Q: What is the target, and what is the starting design?

A: The target is a proteinase inhibitor I42 chagasin domain-containing protein from Francisella, possibly just one domain of it. The design is a 74-residue minibinder. All structures here are modeled, so every effect on binding is a prediction, not a measurement.

Target: MRKLLLMFVILPLFGYASMTQKDFKGVYADPIVLSEKQHTFNIDLPVDSTEGYKWFLVSPEYGYVNAISFKHDSIDVENSKWGGVDHFKFKTKPEFEDVPQKIVLRFECFQPFKKNVKPLVKKVVILSN

Starting design: DESIFNERYEAIAYFIRFLIEMPDNYDEAADLLGEMEEYGDKLSEEDPDSPEVKEFWRELDELVEEYEERRRAQ

This is the structural model for those sequences.
Amino acid sequence: MRKLLLMFVILPLFGYASMTQKDFKGVYADPIVLSEKQHTFNIDLPVDSTEGYKWFLVSPEYGYVNAISFKHDSIDVENSKWGGVDHFKFKTKPEFEDVPQKIVLRFECFQPFKKNVKPLVKKVVILSN
Amino acid sequence: DESIFNERYEAIAYFIRFLIEMPDNYDEAADLLGEMEEYGDKLSEEDPDSPEVKEFWRELDELVEEYEERRRAQ
């Protein structure tokens, strides 16, 4: 009676889909609408930290909001297929709260010190009441 | 080229200034500053008299001083 030994080979093909602009099509596709009493909001962006990518806020909207918190979460496989998430927290200024406004925050994702890498771009629309 | 470099540098500088407002992120800010210094050394080897390289070092020196000032205050 001959026993068959099954050897499982671990496939090295797991895990490498490079970030592309298309991967962010649905991320914050709808505007963030702030209620009258809401003075903070979060923007959470998936990121490939193992390849040295970072999200940077490049928006000229500093007159209306302040970034008040940042956290990189390097292990969040449920919310990032690249394993990381960059968490930004913002606080609104009175100038944004006084009348209904629209601002667009522009985020760029790139490897900060690698040449010739075109950044990925995400624009997030924020609406006040 | 020059416009792309300026946009990336401004984004990185803004991010460092953002990090140094939060003591928990001082080590990340220091790491980025160190990487900027390595990049600056490379730029100086390639073209030390370039106006862009001179501006890079001036702004990096300001960031380093801002970082050190924040760290001392903690």
């Amino acid at each position: 009676m001959r026993k068959l030994l099954l050897m499982f080979v671990i496939l090295p093909l797991f895990g490498y889909a490079s970030m592309t602009q298309k991967d962010f099509k649905g991320v914050y596709a709808d505007p963030i609408v702030l209620s009258e009493k809401q003075h903070t909001f979060n923007i959470d962006l998936p990121v490939d930290s193992t390849e040295g990518y970072k999200w940077f806020l490049v928006s000229p909207e500093y007159g209306y909001v302040n970034a008040i918190s940042f956290k990189h979460d390097s292990i969040d496989v449920e919310n990032s297929k690249w394993g990381g998430v960059d968490h930004f927290k913002f606080k609104t200024k009175p100038e944004f709260e006084d009348v209904p406004q629209k601002i667009v925050l522009r985020f760029e994702c790139f490897q900060p010190f690698k040449k010739n890498v075109k950044p990925l771009v995400k624009k997030v629309v924020i609406l006040s009441n | 080229d020059e416009s792309i470099f300026n946009e990336r540098y401004e984004a990185i500088a803004y991010f460092i200034r953002f990090l140094i407002e939060m003591p928990d992120n001082y080590d990340e800010a220091a790491d980025l500053l160190g990487e900027m210094e390595e990049y600056g050394d490379k730029l100086s080897e390639e073209d030390p008299d370039s106006p862009e390289v001179k501006e890079f070092w001036r702004e990096l020196d300001e960031l380093v001083e801002e970082y050190e000032e924040r760290r001392r205050a903690q």

Q: How does the binder sit?

A: Its first helix crosses the target's strands, with Ile12 and Phe15 against target Phe56, and Arg8 against target Phe110. Its second helix reaches target Phe70 and loop residue Phe113. From here on, swapped residues are the binder's, and the partners they touch are the target's.

Q: Arg8 lies against Phe110 and hydrogen-bonds to the backbone of Gln111 and Lys114. Glu35 touches Phe113, while Ile20 and Glu45 have no steady partner. Does Arg8Gln + Ile20Glu + Glu35Gly + Glu45Ala reduce predicted affinity?

A: Yes, affinity seems to decrease, and no reliable pose emerges. Glycine may loosen the second helix, but the swaps can't be judged separately.

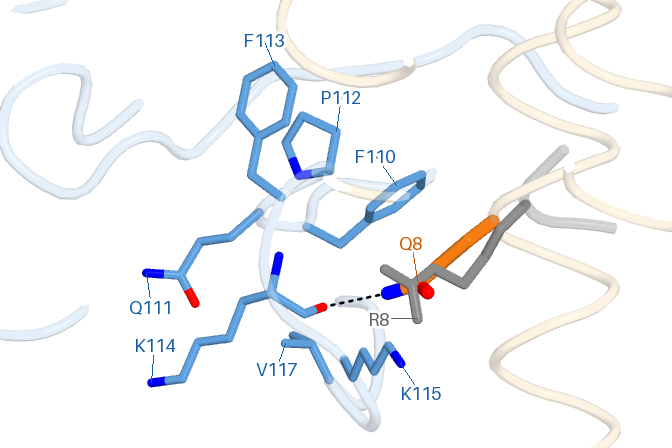
Arg8Gln near target Phe110, Gln111 and Lys114, with the old side chain gray, the new one orange and target residues blue. Each close-up shows one of several predicted models, with close polar atoms joined by dashes; some don't hold up in repeat predictions, and the text doesn't count them.

Q: Back at Arg8, with those same contacts, any binding benefit from Arg8His alone?

A: Yes, a predicted benefit, making this the best design so far. Histidine keeps Phe110 and now touches Val117, hydrogen-bonding to its backbone. A compact polar side chain may suit this lysine-bearing loop better than a long, positive one.

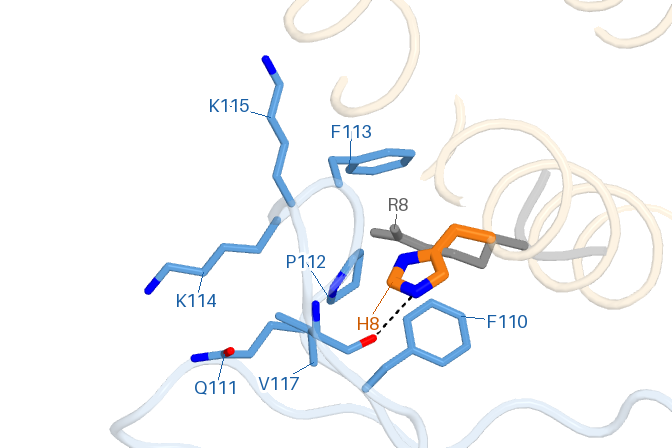
Arg8His near target Phe110 and Val117.

Q: Met36 and Tyr39, on the second helix, both rest against Phe113. Does Met36Glu + Tyr39Phe make this a better binder?

A: No, a worse one is predicted, with an uncertain pose. Putting a charge against an aromatic ring is a plausible cause.

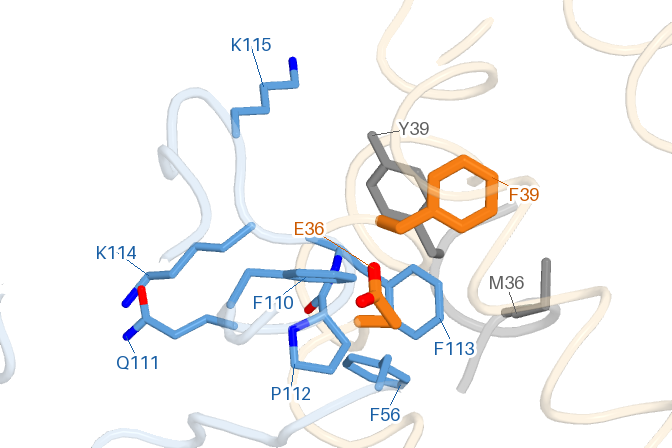
Met36Glu + Tyr39Phe laid onto the earlier pose, near target Phe113.

Q: Tyr14 touches Ser59, Pro60 and Tyr62. Leu32 meets Phe56, Glu35 forms a salt bridge with Lys54, and Met36 meets Phe113. Up, down, or flat: predicted binding after Tyr14Phe + Leu32Ser + Glu35Asp + Met36Glu?

A: Far down, with no dependable pose. Making both Leu32 and Met36 polar probably strips nonpolar cover from the target's rings.

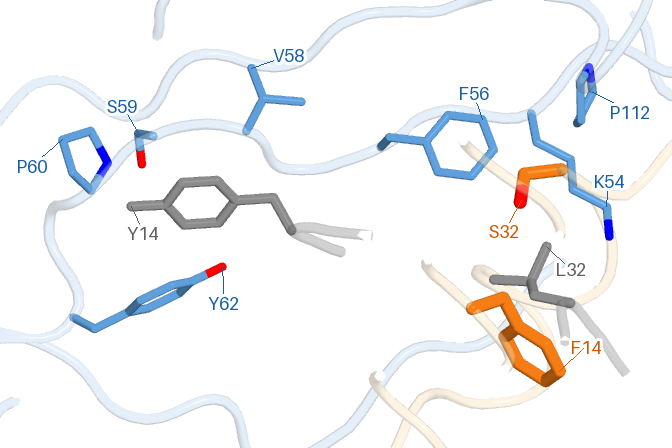
Tyr14Phe + Leu32Ser laid onto the earlier pose, near target Phe56, Pro60 and Tyr62.

Q: Beside Tyr14 and its contacts around Pro60, Phe15 sits among Phe56, Leu57, Phe70 and Phe88. Does Tyr14Ser + Phe15His bring stronger binding than the best design so far?

A: Yes, stronger binding is predicted, and both swaps carry forward. Ser14 hydrogen-bonds to the backbone of Leu57 and Val58. His15 stays against Phe56 and Phe88 while also bonding to the Leu57 backbone. The pair seems to satisfy exposed polar groups along a strand edge.

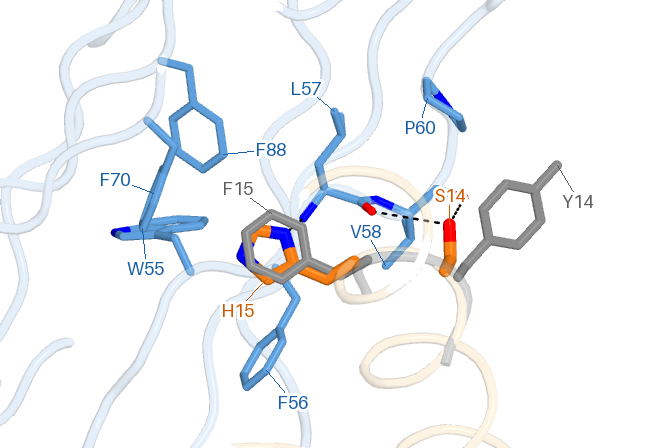
Tyr14Ser + Phe15His near target Phe56, Leu57, Val58 and Phe88.

Q: His8 contacts Phe110 and Val117, and Ser14 bonds to that strand edge. Glu35 pairs with Lys54 and, like Tyr39, touches Phe113. Does His8Asn + Ser14Tyr + Glu35Gln + Tyr39Phe reduce predicted affinity?

A: Yes, it seems to decrease. The ring contacts persist, but the backbone bonds from binder positions 8, 14 and 15 vanish, as does the Lys54 salt bridge. A new bridge from binder Glu46 to Lys115 apparently can't compensate.

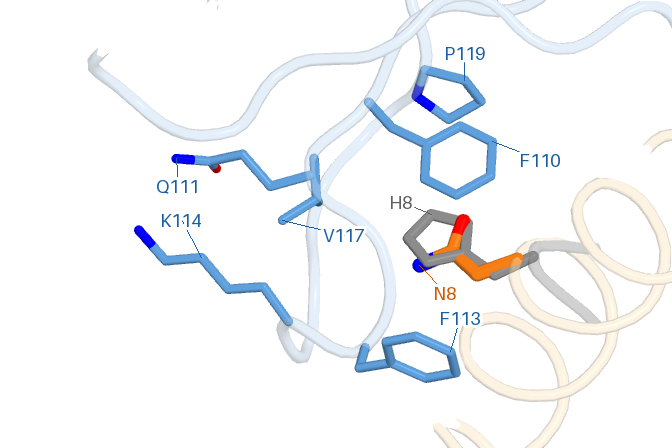
His8Asn near target Phe110 and Val117.

Q: His8 again contacts Phe110 and Val117, Leu19 touches Phe70, and Tyr39 touches Phe113. The binder's own Phe56, on the third helix, has no steady partner. Any binding benefit from His8Gln + Leu19Phe + Tyr39Gln + Phe56Tyr?

A: Yes, a predicted benefit, and all four swaps stay. Gln8 keeps Phe110 and bonds to the Phe113 backbone. Phe19 and Gln39 keep the old partners, and Tyr56 grazes Phe113. The larger ring at 19 may cover Phe70 better, though no swap is isolated. The gain comes even though Ser14 loses its backbone bonds and binder Glu7 nears the like-charged target Glu108.

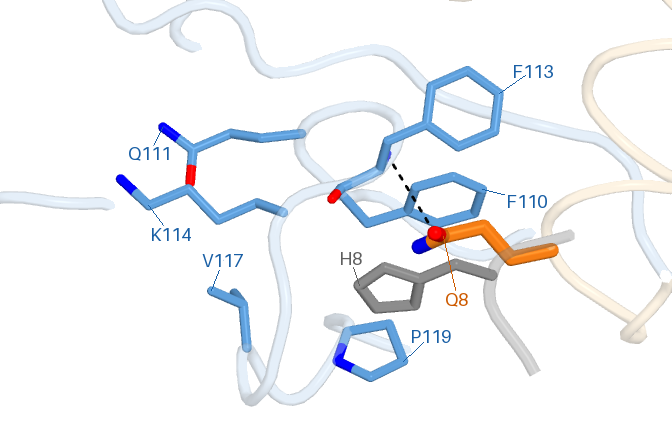
His8Gln near target Phe110 and Phe113.

Q: Met22, in the loop after the first helix, only brushes Ile68. Does Met22Thr make this a better binder?

A: Yes, a far better one by prediction, and it becomes the best design so far. Thr22 hydrogen-bonds to the Ala67 backbone, and the pose shifts. Binder Ser14 regains its bond to Val58, and His15 reaches Phe70. A short, hydroxyl-bearing residue probably lets the loop settle against the strand.

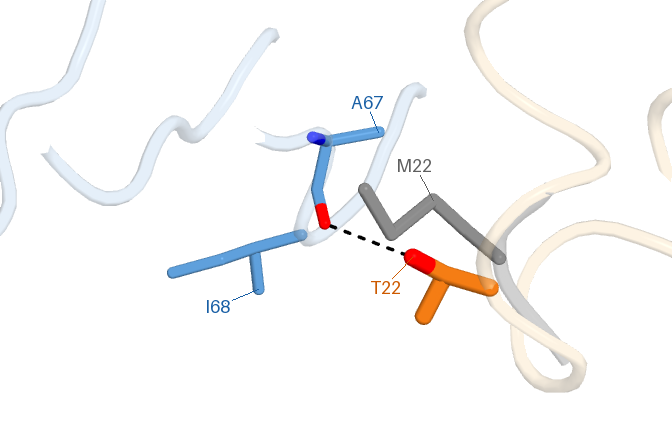
Met22Thr near target Ala67 and Ile68, with the old binder laid onto the new pose.

Q: Gln8 touches Phe110 and bonds to the Phe113 backbone, while Arg17 skims Tyr62. Up, down, or flat: predicted binding after Gln8Val + Arg17Trp?

A: Sharply down. Val8 keeps Phe110 but has no polar group for the bond, and Trp17 still only skims Tyr62. The pose moves, and binder Ser14 and Glu21 lose their backbone bonds, which may deepen the drop.

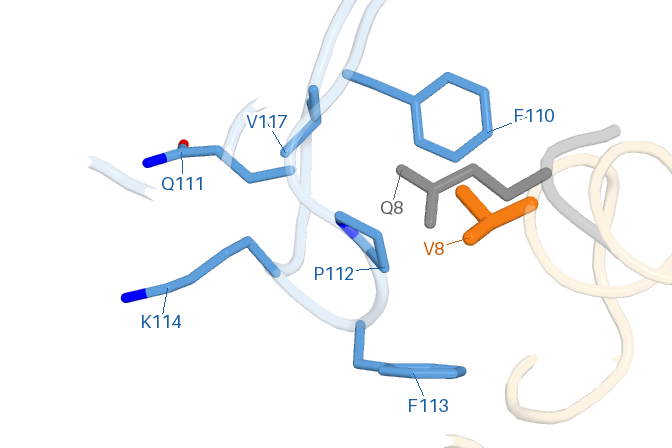
Gln8Val near target Phe110 and Phe113.

Q: Asp1 has no steady partner. Glu28 lies against Phe70 and forms a salt bridge with Lys71. Does Asp1Ser + Glu28Asp bring stronger binding than the best design so far?

A: No, predicted binding about matches it, so neither swap is kept. Ser1 stays free, and the shorter Asp28 keeps Phe70 but loses Lys71. That bridge seems dispensable.

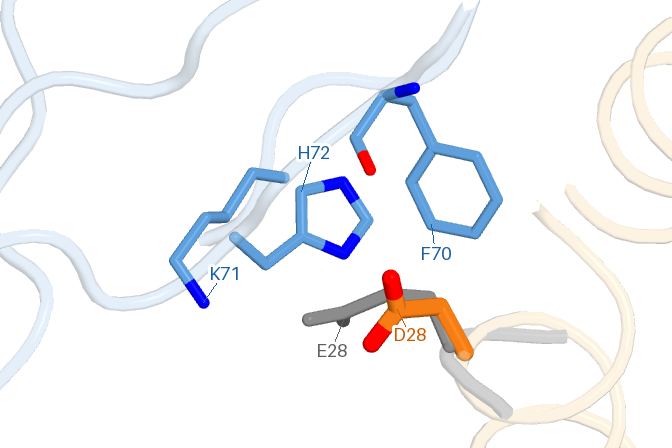
Glu28Asp near target Phe70 and Lys71.

Q: Phe5, early in the first helix, rests on Phe113. Does Phe5Tyr reduce predicted affinity?

A: No, affinity seems steady, and Phe5 remains. Tyrosine adds a bond to the Phe113 backbone and a contact with Lys115. At the interface's rim, that bond may merely replace one to water.

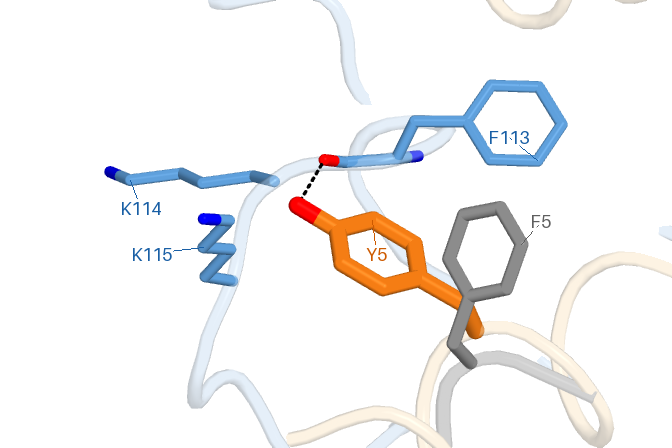
Phe5Tyr near target Phe113 and Lys115.

Q: Ile12 meets Phe56, Phe110 and Phe113. Phe18 now nestles among Leu57, Pro60, Tyr62, Val65, Ala67 and Phe90, and Phe19 adjoins it, reaching Phe70 and Phe88. Glu35 grazes Lys54 and the Phe113 loop. Any binding benefit from Ile12Pro + Phe18Ser + Phe19Met + Glu35Tyr?

A: None. It's a large predicted liability, with no trustworthy pose. Proline likely disrupts the helix just as two central rings disappear.

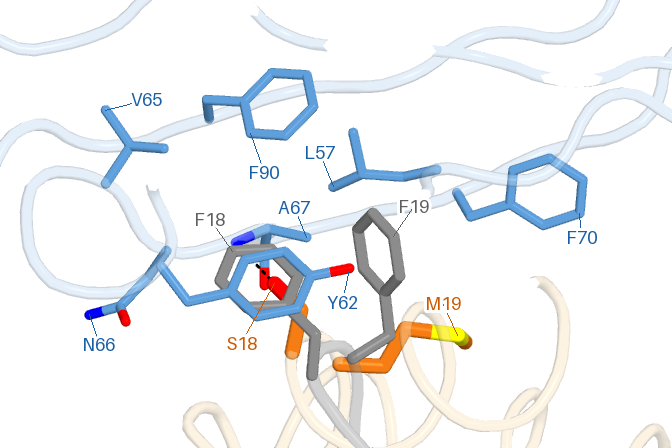
Phe18Ser + Phe19Met near target Leu57, Tyr62, Phe70 and Phe90.

Q: Gln8, Ser14, His15 and Thr22 bond to the backbone of Phe113, Val58, Leu57 and Ala67, respectively. Does Gln8Arg + Ser14Tyr + His15Phe + Thr22Asp make this a better binder?

A: No, a far worse one is predicted. Arg8 finds backbone partners at Lys114 and Val117, but Tyr14 and Phe15 make no bonds to the strand, and Asp22 loses steady contact. Extra aromatic bulk seems a poor substitute for those bonds.

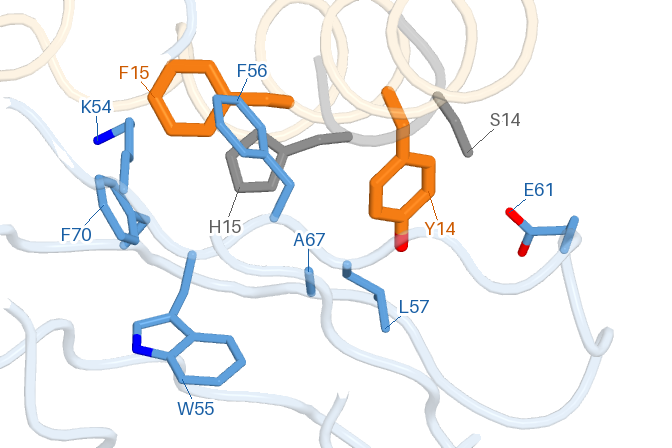
Ser14Tyr + His15Phe near target Phe56, Leu57 and Phe70.

Q: Phe5 touches Phe113. Ser14 bonds to the backbone of Val58, Glu21 to that of Ala67, and Asn25 to that of Ile68 and Phe70. Up, down, or flat: predicted binding after Phe5Gly + Ser14Phe + Glu21Asn + Asn25Leu?

A: Far down, and the pose can't be placed with confidence. Phenylalanine and leucine side chains can't hydrogen-bond, so the target's strand edges may go unsatisfied.

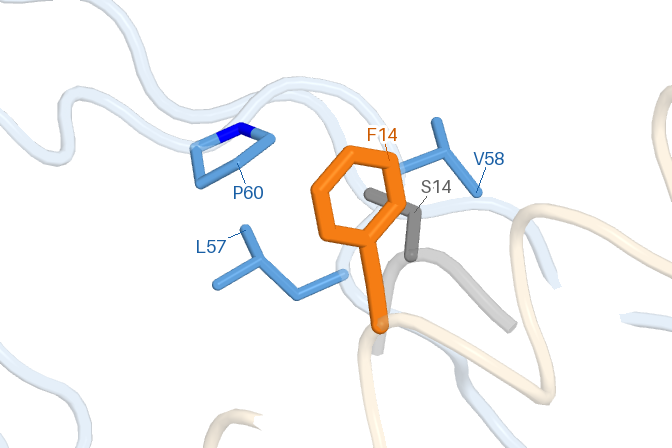
Ser14Phe near target Leu57, Val58 and Pro60.

Q: Gln8 holds Phe110 and the Phe113 backbone, Phe18 fills the patch between Leu57 and Phe90, Glu28 pairs with Lys71, and Ala29 brushes Phe70. Does Gln8Ile + Phe18Leu + Glu28Tyr + Ala29Tyr bring stronger binding than the best design so far?

A: No, predicted binding weakens greatly, and the pose shifts. Ile8 loses the backbone bond, Leu18 retains only Tyr62, and the tyrosines stay near Phe70, with Tyr28 also reaching His72. Leucine may be too small for that patch, though the other swaps could contribute.

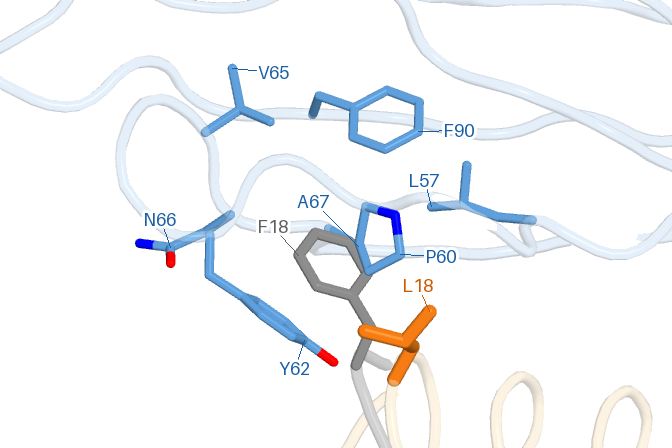
Phe18Leu near target Leu57, Tyr62, Ala67 and Phe90.

Q: Phe5 rests on Phe113, and Ala11 on Val58 and Phe110. Does Phe5Tyr + Ala11Val reduce predicted affinity?

A: No, it seems steady, and neither swap is kept. Val11 adds target Phe56, while Tyr5 has no lasting contact this time. Binder Ser14 and Glu21 lose their backbone bonds, perhaps offsetting the added packing.

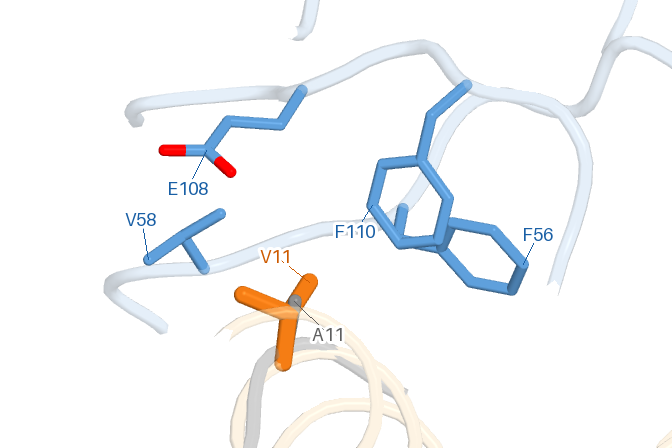
Ala11Val near target Phe56, Val58 and Phe110.

Q: Glu35 only grazes Lys54, Pro112 and Phe113. Any binding benefit from Glu35Lys?

A: No benefit and no harm predicted, so Glu35 stays. Lysine also just skims Lys54 and Phe113. In this pose, the position is probably too peripheral for its charge to matter.

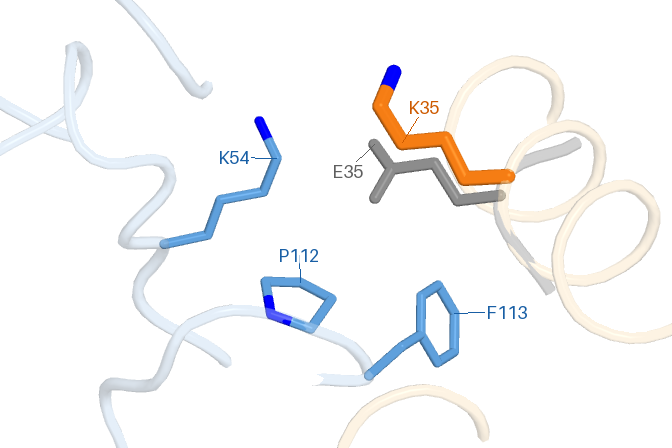
Glu35Lys near target Lys54 and Phe113.

Q: Phe19 touches Leu57, Ala67, Ser69, Phe70, Phe88 and Phe90. Does Phe19Ile make this a better binder?

A: No, a worse one is predicted. Isoleucine keeps only Ala67 and Phe70, and binder Glu21 and Asn25 lose their bonds to Ala67 and Ile68. This lone swap suggests that the hollow favors a broad ring over a shorter, branched side chain.

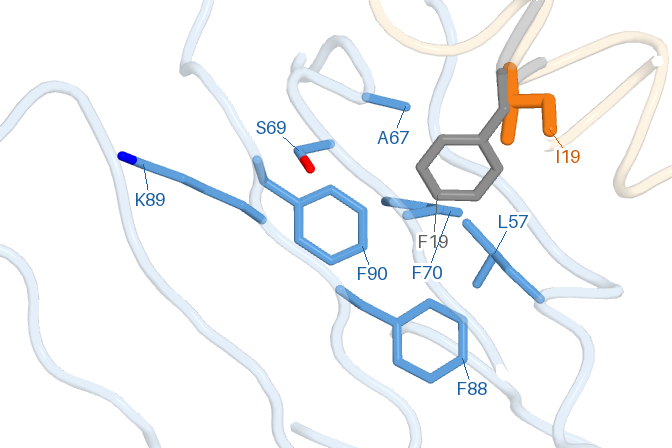
Phe19Ile near target Leu57, Phe70, Phe88 and Phe90.

Q: Ile12 meets target Phe56, Phe110 and Phe113, Phe19 fills that hollow, Thr22 bonds to Ala67, and binder Tyr56 grazes Phe113. Up, down, or flat: predicted binding after Ile12Val + Phe19Val + Thr22Asp + Tyr56Trp?

A: Far down, with a shifted pose. Val12 keeps its partners and Trp56 leans on Phe113, but Val19 reaches only Phe70 and Asp22 has no steady partner. Binder Ser14 and His15 also lose their backbone bonds. An underfilled hollow and a detached loop are the likely causes.

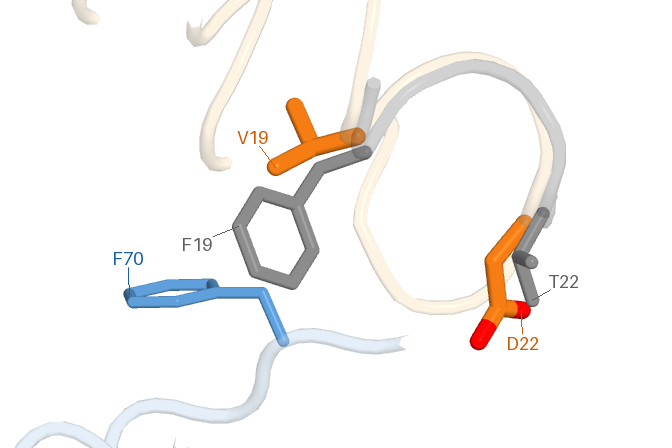
Phe19Val + Thr22Asp near target Phe70, with the old binder laid onto the new pose.

Q: Which design comes out best overall?

A: The one completed by Met22Thr, which differs from the start by Arg8Gln + Tyr14Ser + Phe15His + Leu19Phe + Met22Thr + Tyr39Gln + Phe56Tyr. It is predicted to bind far better than the start, with a confidently modeled interface.

Final design: DESIFNEQYEAIASHIRFFIETPDNYDEAADLLGEMEEQGDKLSEEDPDSPEVKEYWRELDELVEEYEERRRAQ

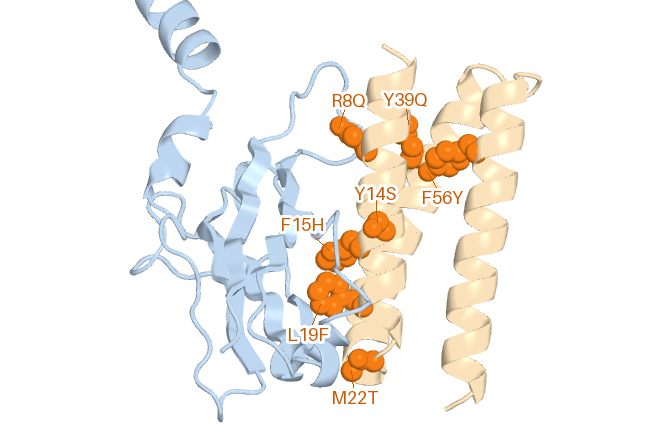
The whole final complex, with the target pale blue, the binder pale orange and side chains that differ from the start as orange spheres.

Q: What does this target want from a binder?

A: The predictions favor a nonpolar center bordered by hydrogen bonds to the target's backbone. Binder positions 18 and 19 suit phenylalanines, covering the patch around target Leu57, Phe70 and Phe90. Binder Ile12, Leu32 and Met36 supply nonpolar contact around target Phe56 and Phe113.

Along the strand edges, the predictions favor polar binder residues: serine at 14, histidine at 15 and, most clearly, threonine at 22, with Glu21 and Asn25 alongside. Position 8 does well with glutamine or histidine reaching the target's Phe113 loop. Binder positions 5, 28 and 35 tolerate some change without predicted gain.

They disfavor shrinking the ring at 19. On less direct evidence, since these swaps come in groups, they also disfavor a smaller residue at 18, aromatic bulk at 14, nonpolar residues at 8, and negative charge at 22 or 36.